# Editing an antibody Fv against a Panagrolaimus peptidase A2 domain-containing protein

The target was a peptidase A2 domain-containing protein from Panagrolaimus, possibly a single domain of it. Its binding site combined strand residues with neighbouring loop and helix residues.

Target sequence: MPLCRKILSFDQENVPKIMISPKINGKVFEFILDTGAFATMANKEVWEAIGKPYLHPSNRAVGGIGGHVLPLGRCRVSVEIHGKTSREWLYIIENGMMLFGRNWIDSLTIKIEH

Starting Fv: VH: QVQLQESGAELVRPGASVKLSCKASGYTFTGYYMNWVKQRPGQGLEWIGNIYTATGSINYNQKFKDKATLTVDKSSNTAYIQLSSPTSEDSAVYYCTREEEGIAYWGQGTTLTVSA VL: DIQLTQSPALMSASPGEKVTMTCSASSSVSIIYWYQQKPRSSPKPWIYLTSNLVSGVPARFSGSGSGTSYSLTISSMEAEDAATYYCQQDKRTPYTFGGGTKLELK

Numbering is sequential along each chain and follows no antibody scheme. All structures and outcomes were computed predictions, and none was checked experimentally.

Initially, the heavy chain met target N25, K27, I50, Y54 and S78, the light chain met target R76, S86, E88, W89 and S107, and both reached target R87. Each variant was compared with the parent sequence, meaning the best design at that point.

## 1. Heavy-chain Y33H and Y52S

With heavy-chain Y33H and Y52S, binding would probably be severely compromised. The tyrosines had both packed on target N25, and on S78 and I50 respectively. The variant had no reliable pose, perhaps because smaller side chains left this surface uncovered.

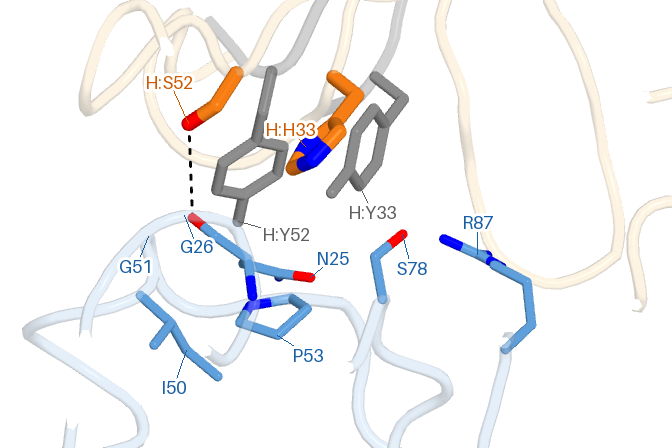
Heavy-chain Y33H and Y52S near target N25, I50 and S78, with old side chains gray, new ones orange and target residues blue. Each close-up shows one of several predicted models, with close polar atoms joined by dashes; the text follows the consensus of the predictions, so the two can differ.

## 2. Light-chain R92K

Introduced into the parent sequence, light-chain R92K produced essentially no change in predicted binding and was not kept. Arginine had hydrogen-bonded to target S86 and the S107 backbone, whereas lysine only grazed T85 and S86. Those bonds apparently contributed little.

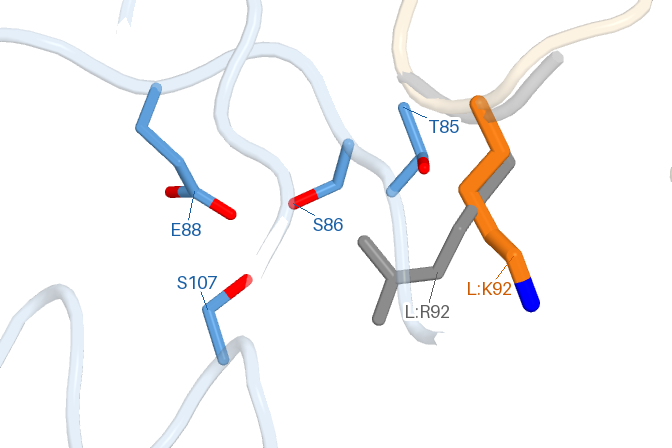
Light-chain R92K near target T85, S86 and S107.

## 3. Light-chain K91D

Light-chain K91D was predicted to be a strongly affinity-reducing change. This CDR-L3 lysine had paired backbones with target R87, formed a salt bridge with E88 and hydrogen-bonded to S107. The variant could not be placed confidently, plausibly because aspartate repelled target E88.

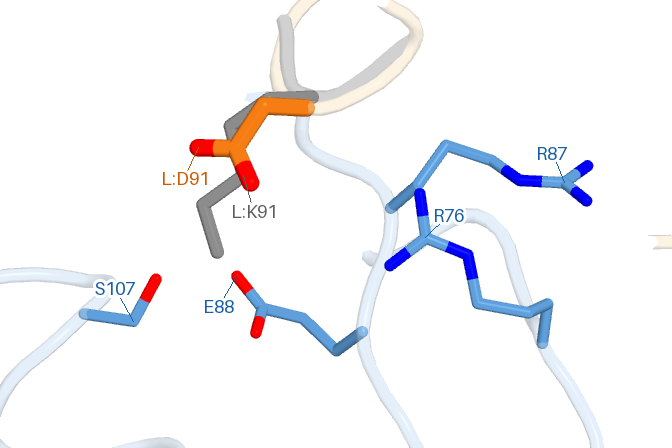
Light-chain K91D, overlaid on the parent pose, near target R87, E88 and S107.

## 4. Heavy-chain S57I

The computed verdict on heavy-chain S57I was greatly reduced binding. The CDR-H2 serine had only brushed target G26, so lost contacts did not explain the uncertain pose. A branched, nonpolar side chain may have fitted poorly beside that loop.

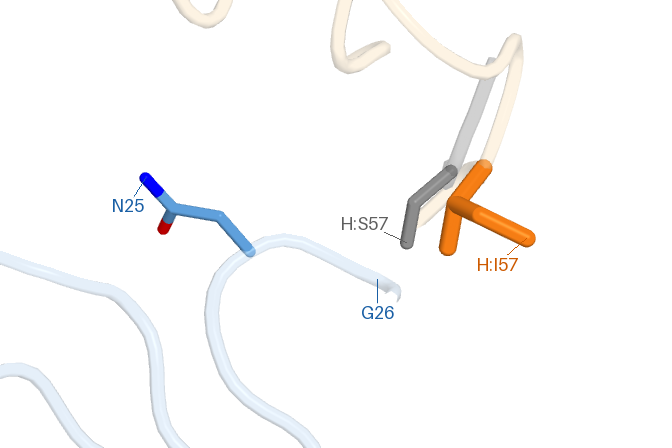
Heavy-chain S57I beside target N25 and G26.

## 5. Heavy-chain Y52H and T55Y

The prediction for heavy-chain Y52H with T55Y was severely impaired binding. The original tyrosine had contacted target N25 and I50, and the threonine had rested against K27. No dependable pose emerged, and the two effects could not be separated here.

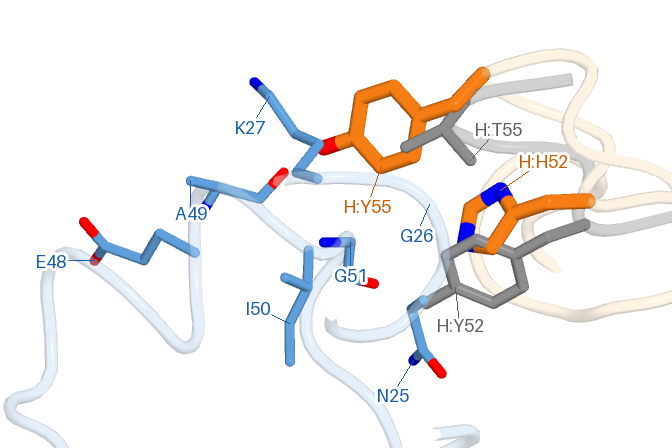
Heavy-chain Y52H and T55Y, overlaid on the parent pose, near target N25, K27 and I50.

## 6. Heavy-chain Y52F and T55K

Heavy-chain Y52F with T55K likely made a far poorer binder than the parent sequence. Phenylalanine lacked the hydroxyl for bonding to the target I50 backbone, and lysine would bring positive charge toward target K27. Either could have unsettled the pose.

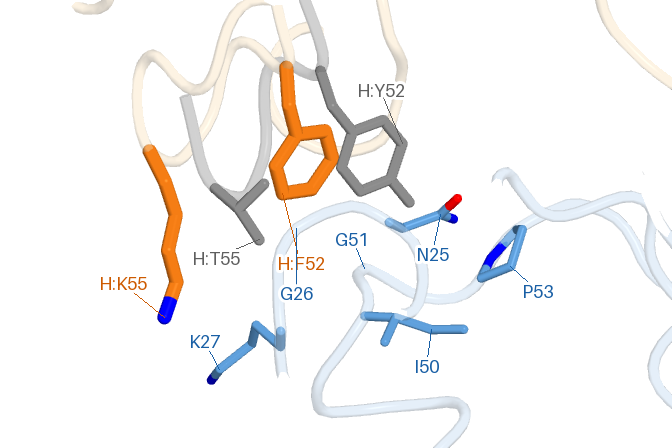
Heavy-chain Y52F and T55K, overlaid on the parent pose, near target K27 and I50.

## 7. Heavy-chain S57R and light-chain Y95L

With heavy-chain S57R and light-chain Y95L, binding would probably be much weaker. The first edit added bulk and charge beside target G26, and the second removed a ring that had lain against target R87. Either might explain the lack of a credible pose.

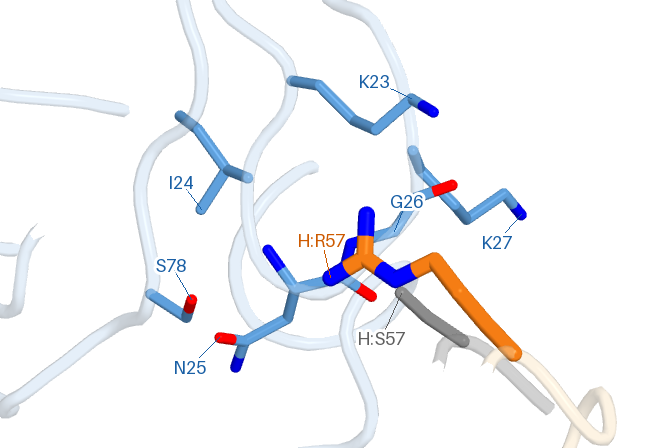
Heavy-chain S57R, overlaid on the parent pose, near target N25, G26 and K27.

## 8. Heavy-chain Y33F and light-chain I31L

Heavy-chain Y33F and light-chain I31L produced a predicted gain in binding, and both were carried forward. The CDR-H1 phenylalanine kept the packing on target N25 and S78 and added R87. The CDR-L1 leucine retained target R76 but lost W89. Packing on target R87 may have outweighed both that loss and a new like-charge approach of light-chain R92 to target K84, but neither edit was tested alone.

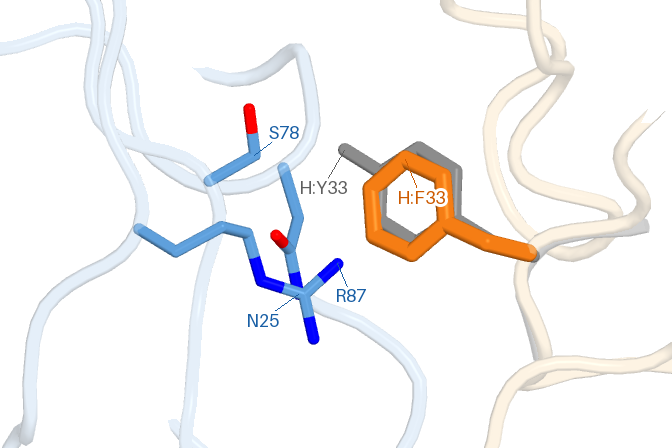
Heavy-chain Y33F near target N25, S78 and R87.

## 9. Heavy-chain Y52H

Heavy-chain Y52H was modelled as an affinity-enhancing change and was kept. Histidine gave up packing on target I50 but preserved the bond to its backbone and the contact with N25. Heavy-chain G31 gained a backbone hydrogen bond with target G51, and light-chain D90 a salt bridge with target R87, while heavy-chain E101 lost contact with target H56. The smaller ring may have let the Fv settle differently.

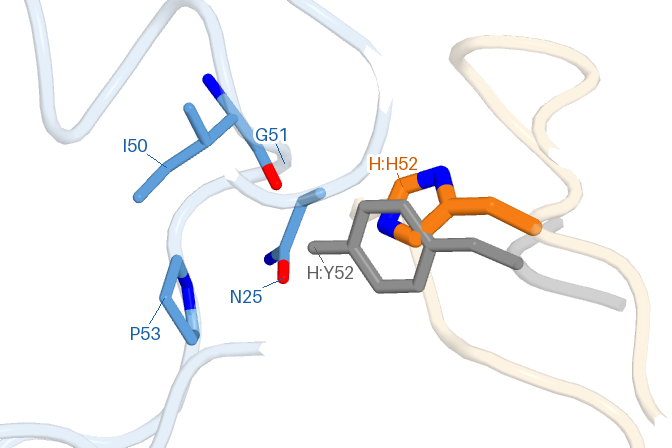
Heavy-chain Y52H near target N25, I50 and G51.

## 10. Heavy-chain N59Y

The verdict on heavy-chain N59Y was sharply reduced predicted binding. The CDR-H2 asparagine had made only glancing contact with target S78 and T85. Tyrosine gave no trustworthy pose, suggesting too little room for a large ring.

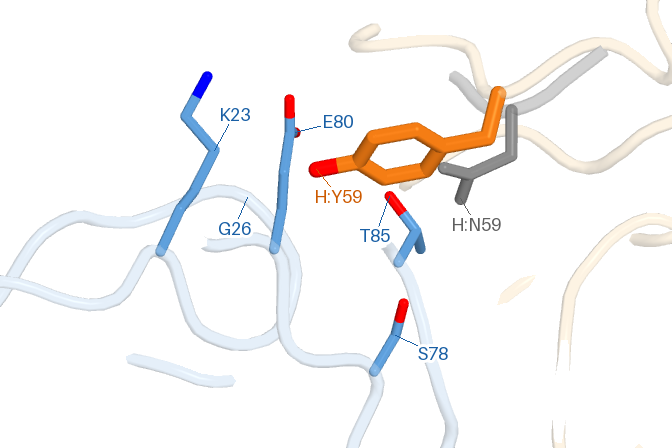
Heavy-chain N59Y, overlaid on the parent pose, near target S78, E80 and T85.

## 11. Heavy-chain T30I and N59D

Modelling of heavy-chain T30I with N59D indicated impaired binding. Isoleucine lost threonine's faint contacts with target G51 and K52, and aspartate grazed target T85 but no longer S78. The backbone bond between heavy-chain G31 and target G51 also disappeared, a possible cause that could not be assigned to either edit.

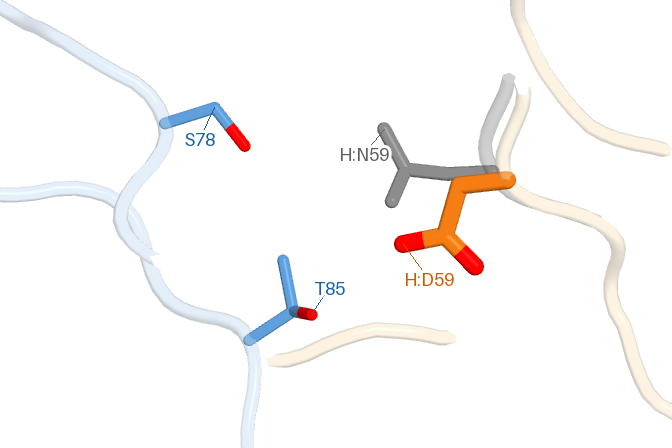
Heavy-chain N59D near target S78 and T85.

## 12. Heavy-chain N59P and light-chain L31M

Heavy-chain N59P with light-chain L31M was expected to bind far more poorly than the parent sequence. The pose was unresolved. Proline may have distorted CDR-H2 near target S78 and T85, or flexible methionine may have replaced leucine poorly against target R76.

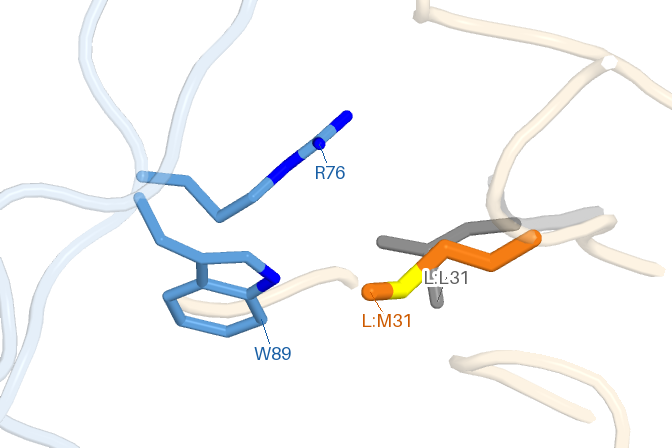
Light-chain L31M, overlaid on the parent pose, near target R76 and W89.

## 13. Heavy-chain G31T and T55R

With heavy-chain G31T and T55R, binding would probably be badly compromised. Glycine had bonded to the target G51 backbone, while threonine had bonded to the target N25 backbone and packed on K27. Both edits enlarged closely apposed residues, which may explain why no reliable pose remained.

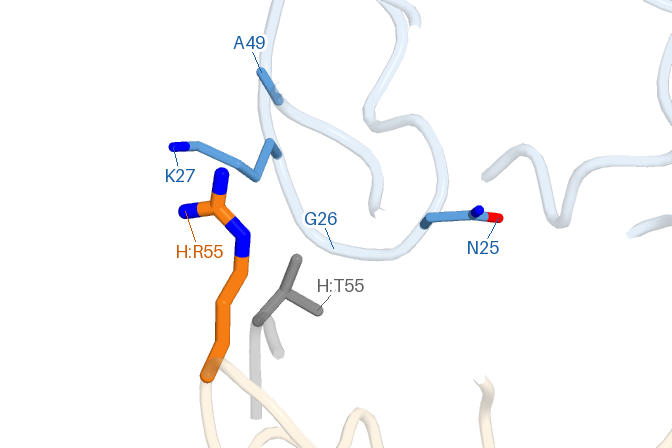
Heavy-chain T55R, overlaid on the parent pose, near target N25 and K27.

## 14. Heavy-chain H52Y and light-chain R92K

Together, heavy-chain H52Y and light-chain R92K produced a loss in computed binding. Tyrosine matched histidine's contacts, while lysine lost the hydrogen bonds to target S86 and S107. Elsewhere, the Fv gained contacts with target R87 and H56 but lost others with G51, K27 and R76. This broad shift implicated neither edit alone.

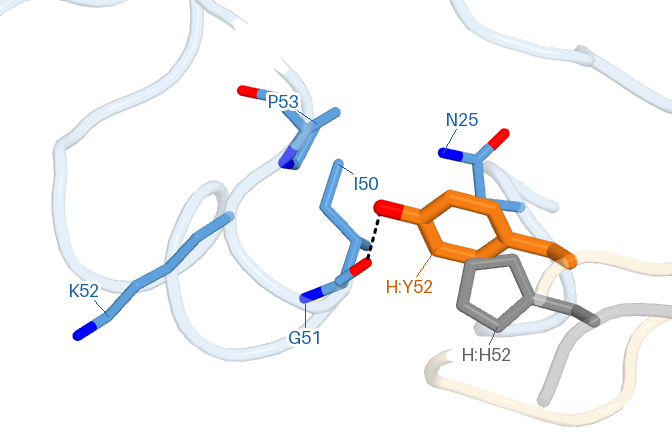
Heavy-chain H52Y near target N25, I50 and G51.

## 15. Heavy-chain E101R and G102D

Heavy-chain E101R with G102D was predicted to enhance affinity, and both CDR-H3 edits were carried forward. Arginine packed on target Y54 as glutamate had, and aspartate turned glycine's marginal contact with target H56 into a hydrogen bond. A carboxylate may also have suited nearby target R76 and R87, although the edits were not separated.

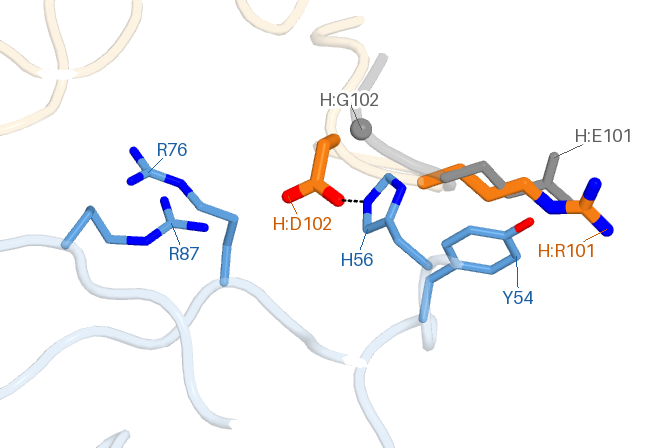
Heavy-chain E101R and G102D near target Y54, H56, R76 and R87.

## 16. Heavy-chain T55R

The modelled verdict on heavy-chain T55R alone was greatly reduced binding. Threonine had fitted against target N25 and K27 and bonded to the N25 backbone. Arginine left the pose uncertain. Every variant with a larger residue here fared much worse, suggesting a size limit.

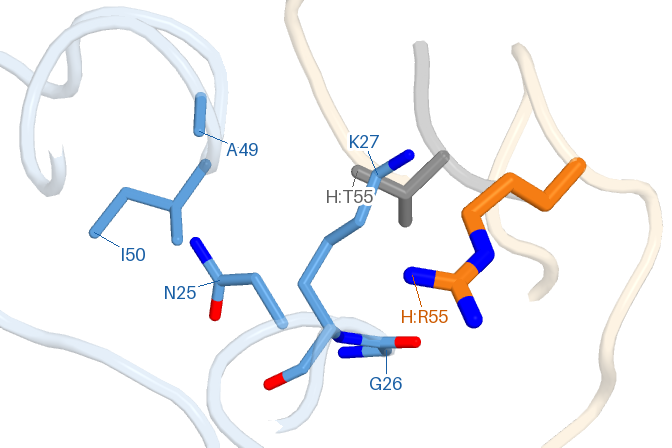
Heavy-chain T55R, overlaid on the parent pose, near target N25, K27 and I50.

## 17. Heavy-chain E99Q

The prediction for heavy-chain E99Q was severely impaired binding. The CDR-H3 glutamate had formed a salt bridge with target R87. Glutamine, similar in size but neutral, yielded no dependable pose, implying that the charge mattered.

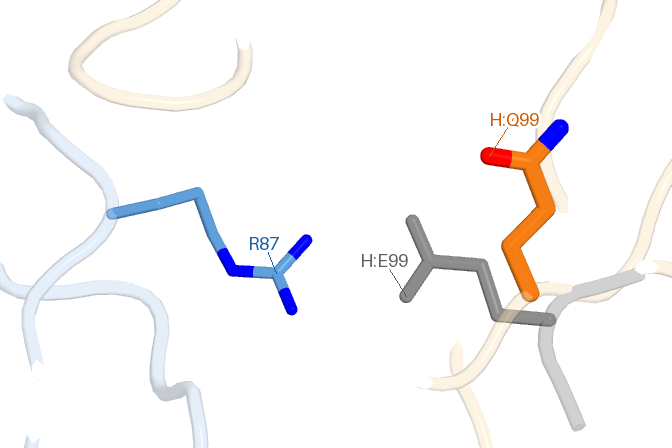
Heavy-chain E99Q, overlaid on the parent pose, beside target R87.

## 18. Heavy-chain H52Y

Heavy-chain H52Y likely made a better binder than the parent sequence and was kept. Tyrosine preserved histidine's contacts, adding a hydrogen bond to target N25 and packing on I50. Heavy-chain F33 gained packing on target R87, and light-chain Y33 and Y95 gained hydrogen bonds to target R76 and R87, respectively. The contrast with variants 9 and 14 suggested that the preferred ring depended on the rest of the Fv, including the altered CDR-H3.

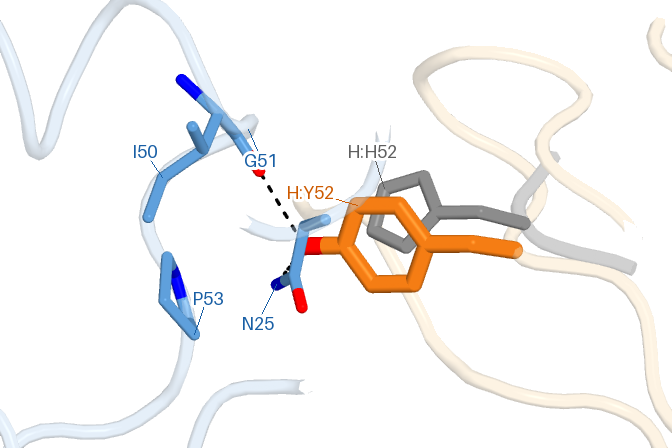
Heavy-chain H52Y near target N25, I50 and P53.

## The best design

Variant 18 was the best overall and was predicted to bind far better than the starting Fv, with a confidently modelled interface. It carried heavy-chain Y33F, E101R and G102D and light-chain I31L.

Final Fv: VH: QVQLQESGAELVRPGASVKLSCKASGYTFTGYFMNWVKQRPGQGLEWIGNIYTATGSINYNQKFKDKATLTVDKSSNTAYIQLSSPTSEDSAVYYCTREERDIAYWGQGTTLTVSA VL: DIQLTQSPALMSASPGEKVTMTCSASSSVSLIYWYQQKPRSSPKPWIYLTSNLVSGVPARFSGSGSGTSYSLTISSMEAEDAATYYCQQDKRTPYTFGGGTKLELK

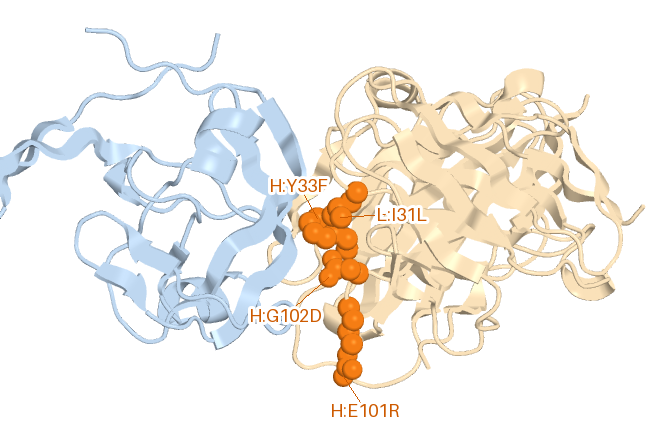
The final complex, with the target pale blue, the binder pale orange and side chains that differ from the start as orange spheres.

## What the predictions favored

The predictions favored surrounding target R87 with acidic and aromatic side chains. Heavy-chain E99 and D102 and light-chain D90 supplied salt bridges, while heavy-chain F33 and light-chain Y95 supplied rings. Light-chain L31, Y33 and D90 engaged target R76, and light-chain K91 provided a positive partner for target E88. Along the target's loops, the preferred arrangement was a hydrogen-bonding ring at heavy-chain position 52, compact heavy-chain G31 and T55 bonded to the target backbone, and heavy-chain R101 and D102 against target Y54 and H56.

The clearest changes to avoid were neutralizing heavy-chain E99, reversing the charge of light-chain K91, and placing bulky side chains at heavy-chain positions 55, 57 or 59, where the predictions favored small, neutral polar residues.